Changing a minibinder against DNA polymerase III subunit chi

The target is DNA polymerase III subunit chi from Gammaproteobacteria.

Target sequence: MTQIDFYTLADEQEAARLDFACRLIETIWRKGHQLYVFVDDDVAVAHLDELLWAFRADSFVPHARLDSQVQAPIHVGCDEAGGTHHDVLVNLAAQIPACFSRFERVTEIITADEQVLQNKREAWRFYRQRGYPLKHHDMRR

Starting binder sequence: QDKEDKKKLKKLVREFKEIYKSNPSNPEEEIVELKEELSDLAKSTKNKDIKFQADERLEFAKEWYKASQ

All structures and effects on binding described here are computed predictions, and none has been checked by measurement.

The starting binder is the first parent sequence. Its E56, on helix 3, lies against target W29 and hydrogen bonds to it. Should I prioritize E56Q when choosing which binders to make?

Prediction: No particular reason; binding is about unchanged. Q56 keeps both interactions, suggesting that this contact needs no negative charge. The change is not kept.

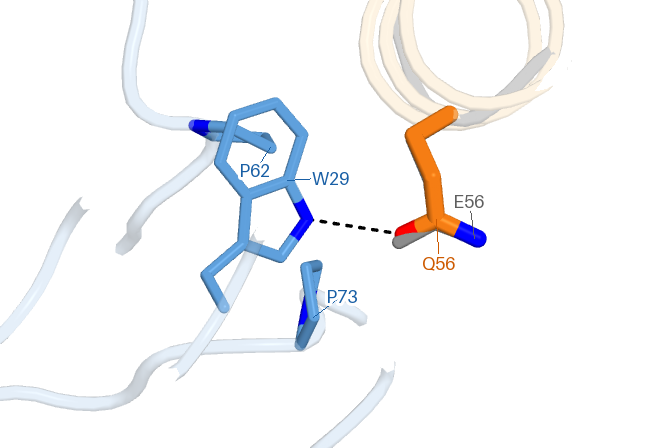
E56Q near target W29, P62 and P73, with the old side chain gray, the new one orange and target residues blue. Only one of the repeated predictions is pictured each time, with dashes for its possible hydrogen bonds; the discussion ignores those that don't recur across predictions.

Consider Q53V with E63A, both on helix 3. Binder Q53 rests against target W29 and R30, and binder E63 against target Q71. Does the pair raise, lower, or preserve binding?

Prediction: Lowers it. No reliable bound arrangement emerges. The shorter side chains may fall short of their partners, though their effects cannot be separated.

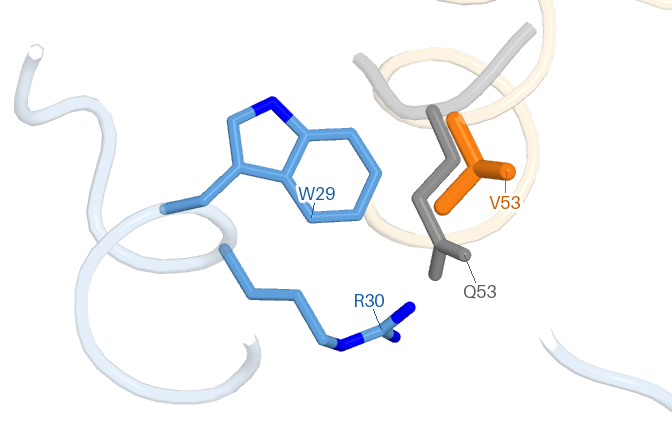
Q53V beside target W29 and R30.

Binder R14, on helix 1, grazes target A57 and D58. Binder F60, on helix 3, sits among target W53, F60, P62, V70 and A72. With R14Y and F60I, is binding increased, decreased, or unchanged?

Prediction: Decreased. The binder's placement becomes uncertain. Isoleucine may cover this hydrophobic patch less well than a flat ring, but R14Y could also contribute.

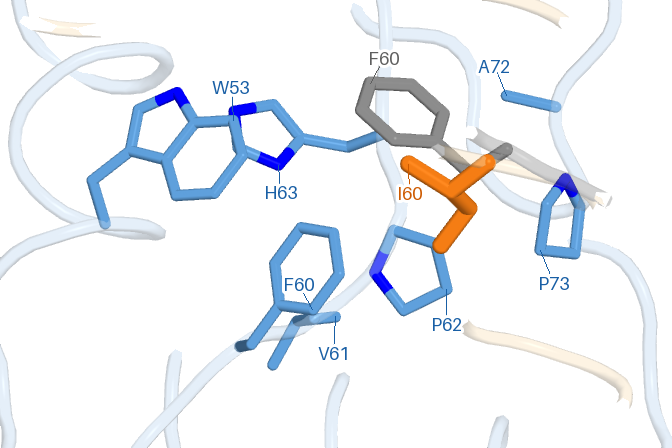
F60I among target W53, F60, V61, P62, H63, A72 and P73.

Can you tell me whether Q53N alone, which shortens the binder side chain touching target W29 and R30, improves or worsens binding?

Prediction: Worsens it. The new contacts cannot be assigned. Asparagine keeps the amide but has less reach and favors helices less, and either difference could matter.

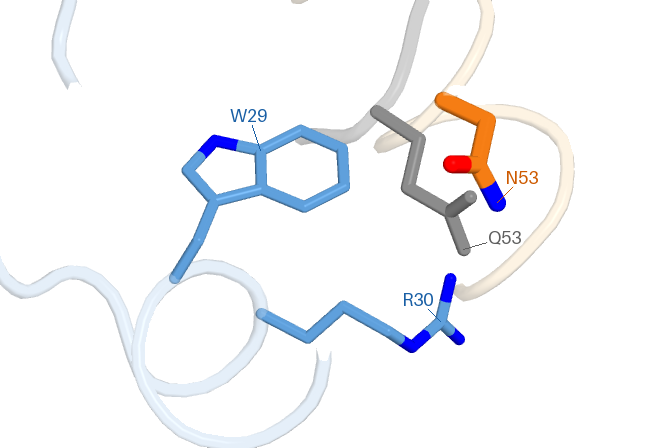
Q53N next to target W29 and R30.

Should I prioritize E56W, which puts a large aromatic group in place of the binder glutamate hydrogen bonded to target W29?

Prediction: No, deprioritize it; binding falls. The complex is poorly defined. Since the similarly sized glutamine is tolerated, tryptophan may be too bulky to preserve the polar contact.

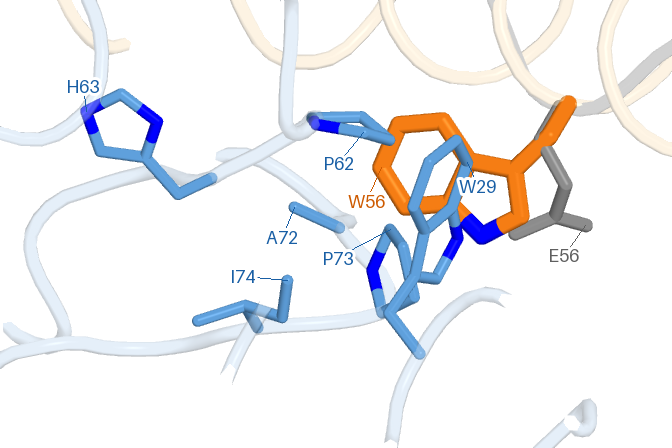
E56W with target W29, P62, H63, A72, P73 and I74.

Consider F60W with A67P. Binder F60 occupies the hydrophobic patch around target P62, while binder A67, near the end of helix 3, only brushes target V70. Does this design raise, lower, or preserve binding?

Prediction: Lowers it. The binder finds no convincing position. Tryptophan might crowd the patch, and proline, which cannot donate a backbone hydrogen bond, might fray the helix.

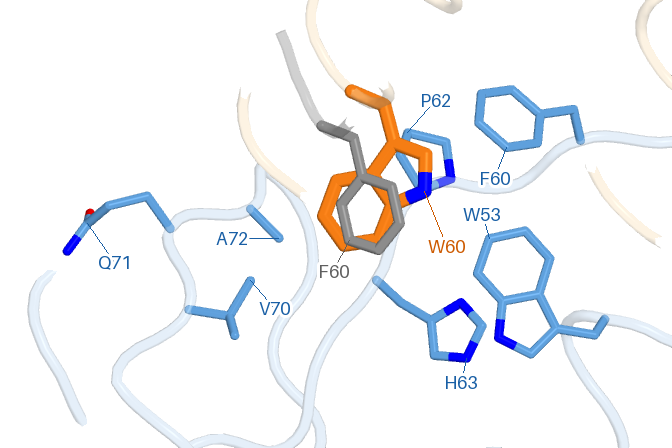
F60W among target W53, F60, P62, H63, V70, Q71 and A72.

Binder D49, on helix 3, forms a salt bridge with target R30, and binder F60 covers the hydrophobic patch. Would you classify binding after D49S and F60W as increased, decreased, or unchanged?

Prediction: Decreased. There is no dependable geometry to inspect. Serine gives up the charge needed for the salt bridge. F60W also comes under suspicion, as both designs containing it fare worse, but neither isolates it.

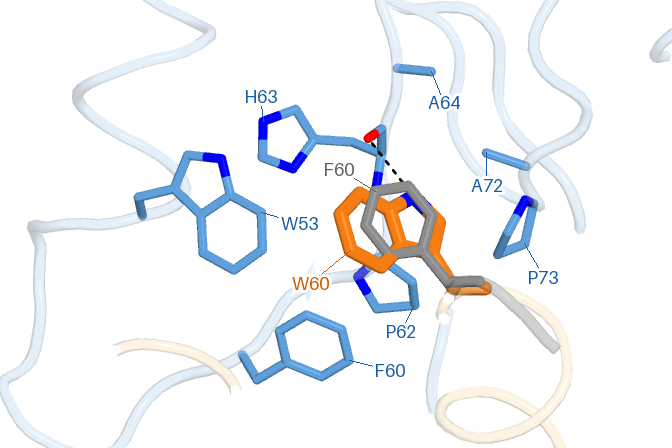
F60W with target W53, F60, P62, H63, A64, A72 and P73.

Binder R14 lightly touches target A57 and D58, and binder F52, on helix 3, leans on target W29, R30 and G32. Can you tell me whether R14Q with F52L improves or worsens binding?

Prediction: Neither; it looks neutral. Q14 grazes target A57, and L52 has no lasting partner. Binder D49 loses its salt bridge to target R30, binder Q53 leaves target W29, and binder K17 stops resting on target S59. In exchange, binder F16 reaches target W53, and binder Y20 touches and hydrogen bonds to target D49. Gains and losses plausibly cancel, and the parent sequence stays.

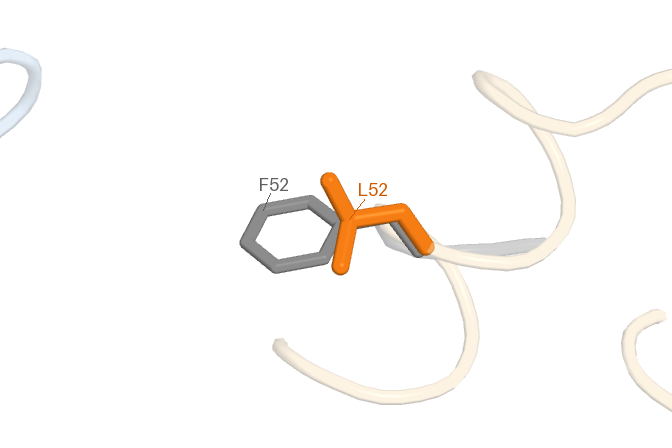
F52L, with no target residue near enough to draw.

Binder V13, on helix 1, contacts the ring of target F60. Should I prioritize V13R?

Prediction: No particular reason; binding is about unchanged. R13 still touches target F60 and now lies against target D58, forming a salt bridge and a hydrogen bond to its backbone. However, it also approaches the positive target R56, and binder K17 no longer rests on target S59. These costs may offset the new bonds. V13 is retained.

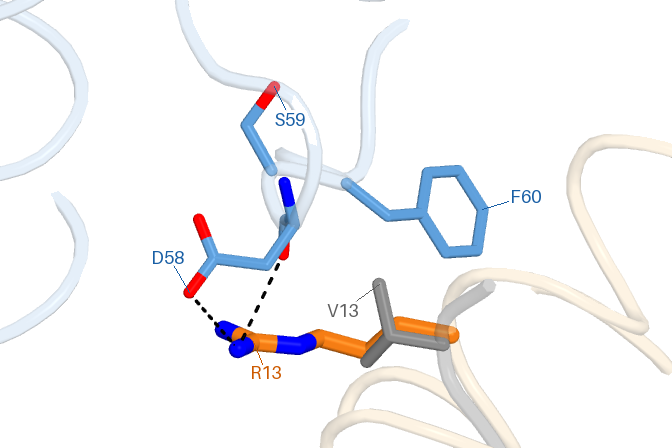
V13R beside target D58, S59 and F60.

Consider K10P with Y20W, both on helix 1. Binder K10 lies against target D58 in a salt bridge, and binder Y20 meets target W53. Does the pair raise, lower, or preserve binding?

Prediction: Lowers it. How this design would dock is unclear. Proline probably distorts the helix, and the larger ring at position 20 may fit poorly; either could be responsible.

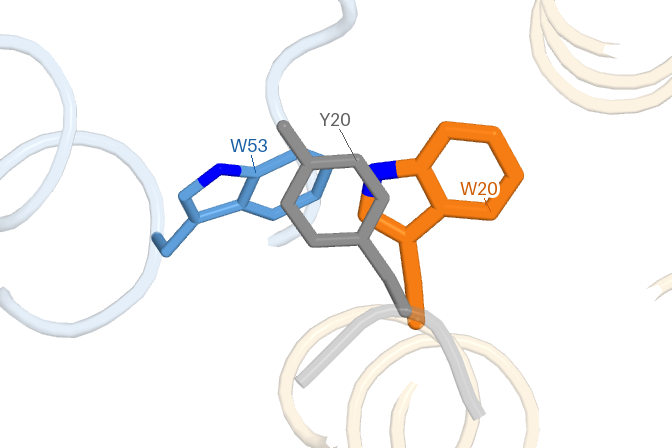
Y20W next to target W53.

Binder E56 hydrogen bonds to target W29, and binder F60 nestles in the patch around target F60 and P62. With E56Y and F60N, is binding increased, decreased, or unchanged?

Prediction: Decreased. No trustworthy interface emerges. A small polar asparagine is probably a poor match for the nonpolar patch, while tyrosine may be too bulky at position 56, as tryptophan seems to be.

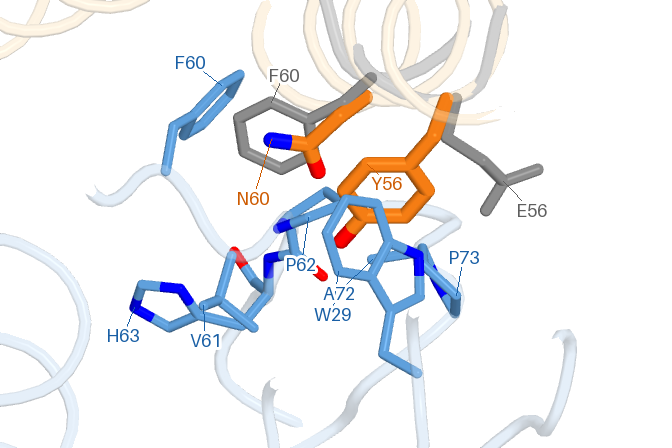
E56Y and F60N with target W29, F60, V61, P62, H63, A72 and P73.

The parent sequence is still the starting binder, whose K10 touches and pairs its charge with target D58. Can you tell me whether K10V improves or worsens binding?

Prediction: Improves it, by a large margin. V10 only skims target A57 and D58, but the binder shifts. Binder K6 takes over the salt bridge to target D58, binder V13 moves from target F60 to D58, and binder Y20 gains target F60. Binder K17 loses its hydrogen bond to the backbone of target R56 and its packing against target S59.

The benefit seems to come from this reseating more than from valine's own contacts: removing the long lysine may let helix 1 settle differently. K10V is carried into the parent sequence.

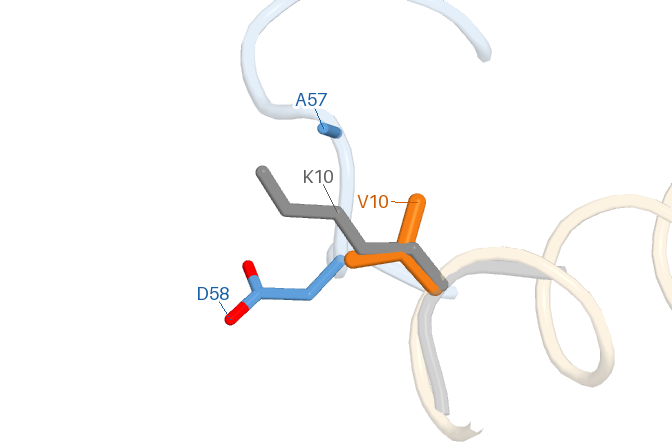
K10V beside target A57 and D58.

In the shifted arrangement, binder E56 forms a salt bridge with target R30. Binder Q1, in the loop at the start of the chain, has no regular partner. Should I prioritize Q1N with E56Q?

Prediction: No, deprioritize it; binding falls sharply. The binder cannot be placed reliably. E56Q is neutral when its partner is target W29, but glutamine cannot keep a salt bridge to target R30. That new role is the likely explanation, although Q1N is present too.

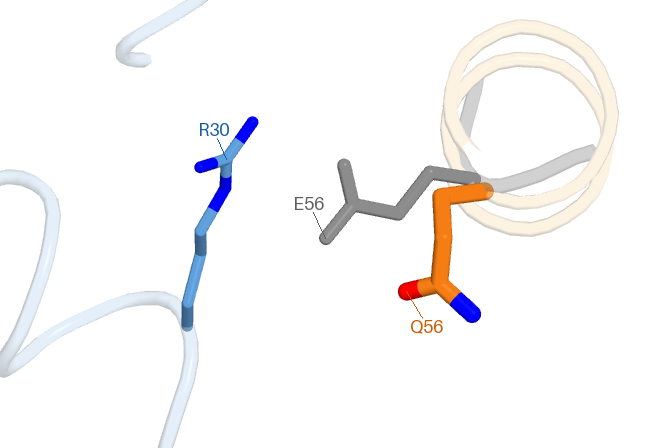
E56Q near target R30.

Consider Y20R with K21A on helix 1. Binder Y20 now touches target W53, F60 and P62, and binder K21 touches target W53. Does this design raise, lower, or preserve binding?

Prediction: Preserves it. R20 stays against target W53 and forms a salt bridge with target E50, while A21 makes no lasting contact. The binder shifts again: its V13 meets target F60, its F16 meets target W53, and its K17 regains the backbone of target R56. It loses the links from its K6, K17 and N23 to target D58, F60 and V70, respectively. The trade appears even, and neither change is kept.

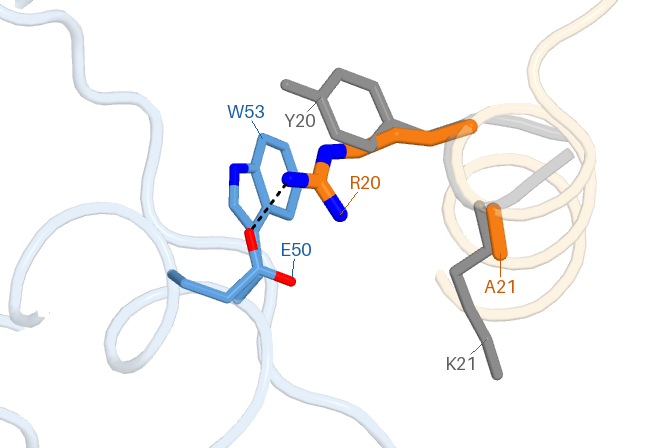
Y20R and K21A with target E50 and W53.

Binder Y20 lies on target W53, F60 and P62, whereas binder Q53 now just grazes target D58. Would you classify binding after Y20R and Q53R as increased, decreased, or unchanged?

Prediction: Greatly decreased. The bound arrangement is unresolved. Because Y20R is tolerated alongside K21A, suspicion falls on Q53R or on the combination. Extra positive charge near binder R57 might be unfavorable, but no contacts are available to confirm this.

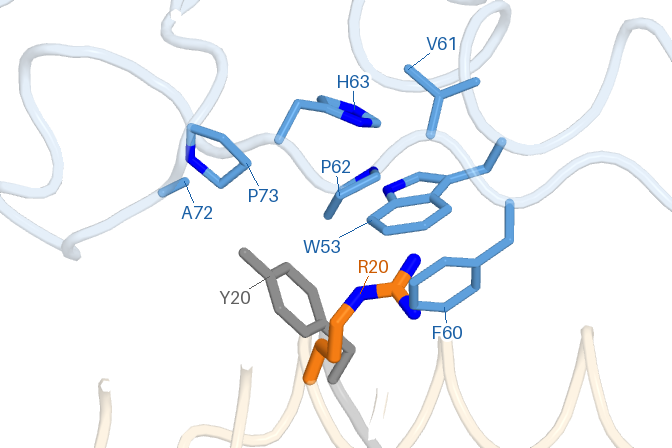
Y20R with target W53, F60, V61, P62, H63, A72 and P73.

Binder V13 rests on target D58, and binder E56 pairs with target R30. Can you tell me whether V13I with E56Q improves or worsens binding?

Prediction: Worsens it substantially. No clear interface is obtained. Both designs carrying E56Q on this parent sequence fare badly, which supports a need for the salt bridge without isolating it. Isoleucine might also crowd target D58.

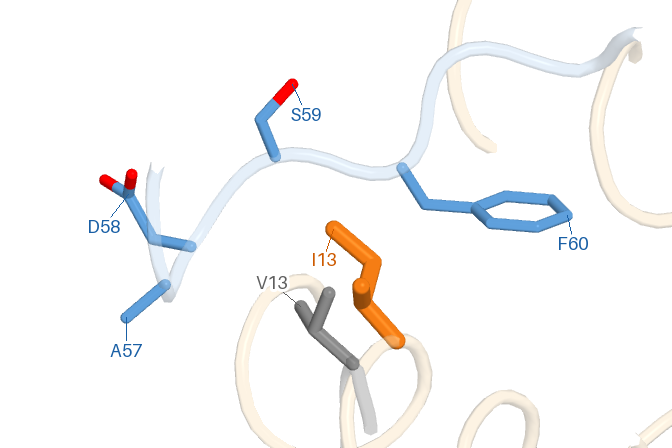
V13I beside target A57, D58, S59 and F60.

Binder R57, on helix 3, hydrogen bonds to the backbone of target D58 and lies against target F60. Binder Q1 has no stable target contact. Should I prioritize Q1N with R57K?

Prediction: Yes, prioritize it; binding rises. N1 remains unengaged, and K57 keeps both of arginine's interactions. Binder K57 also comes near target R30, and binder D49 near target D58, both like-charge pairings, so the contacts do not explain the gain. The slimmer lysine may fit better, but neither change can be credited alone.

Both join the parent sequence. Q1N's presence here further points to E56Q as the cause of their earlier joint loss.

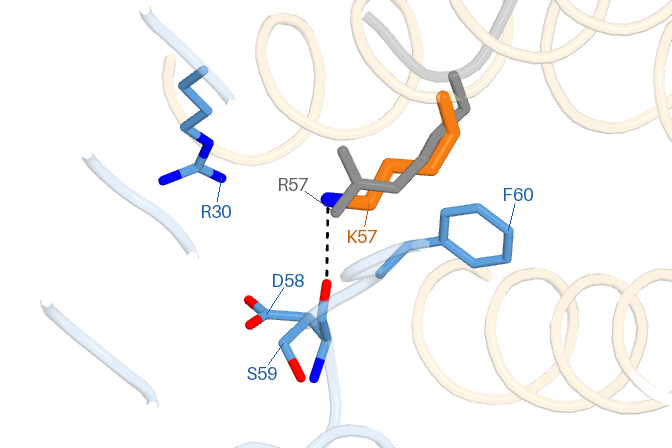
R57K among target R30, D58, S59 and F60.

Consider R14K on helix 1 with Y65K on helix 3. Neither binder residue consistently touches the target in the parent sequence. Does the pair raise, lower, or preserve binding?

Prediction: Raises it. Neither lysine gains a lasting partner, so the interface offers no explanation. An indirect effect on the binder's helices is possible. Both changes are carried forward.

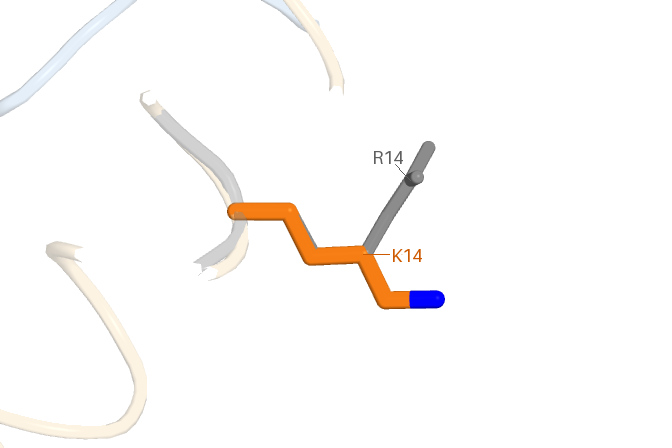
R14K, with no target residue within drawing distance.

Binder K35 sits on helix 2 without any persistent target contact. With K35I, is binding increased, decreased, or unchanged?

Prediction: Decreased by a wide margin. The docking becomes uncertain, and no direct contact accounts for it. Replacing a charged, helix-friendly residue with a branched hydrophobic one may disturb the binder's own fold. K35 is retained.

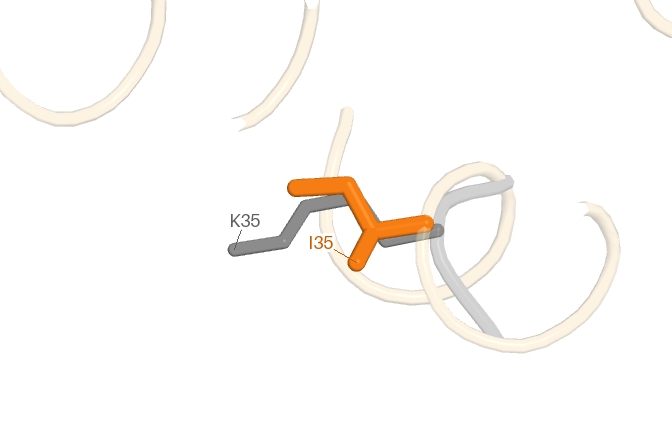
K35I, with no target residue close enough to show.

The best design overall carries Q1N, K10V, R14K, R57K and Y65K. It is predicted to bind far better than the starting binder, with a confidently modelled interface.

Final binder sequence: NDKEDKKKLVKLVKEFKEIYKSNPSNPEEEIVELKEELSDLAKSTKNKDIKFQADEKLEFAKEWKKASQ

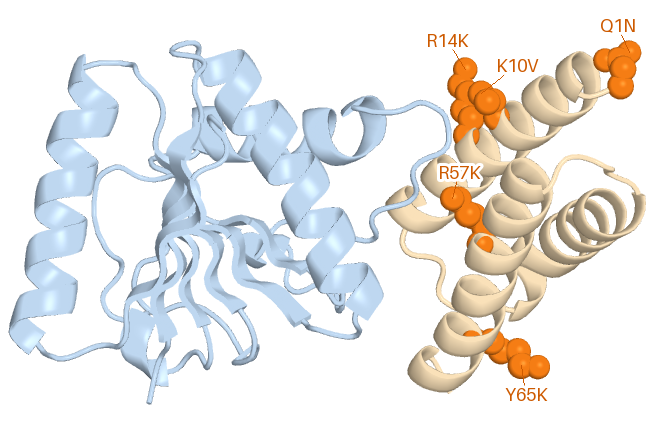
The whole final complex, with the target pale blue, the binder pale orange and side chains that differ from the start as orange spheres.

The predictions favor a binder whose helices 1 and 3 cover target W29, W53, F60 and P62 with aromatic side chains, supplied here by binder F16, Y20 and F60. Phenylalanine looks safest at binder position 60, although every replacement comes with a second change. Position 20 also accepts arginine when paired with K21A. At the edge, binder K21 and N23 touch target W53 and V70, respectively.

Along the target loop from A57 to S59, the predictions favor compact nonpolar contacts from binder L9, V10 and V13, with valine at position 10 giving the clearest gain. Long positive side chains complete the fit: binder K6 pairs with target D58, binder K17 hydrogen bonds to the backbone of target W53, A57 and S59, and binder K57 to that of target D58. Binder position 56 appears to need a negative charge once it faces target R30.

The predictions argue against aromatic bulk at binder position 56, shorter side chains or arginine at 53, isoleucine at 35, and proline within the helices, though several of these warnings rest on paired changes.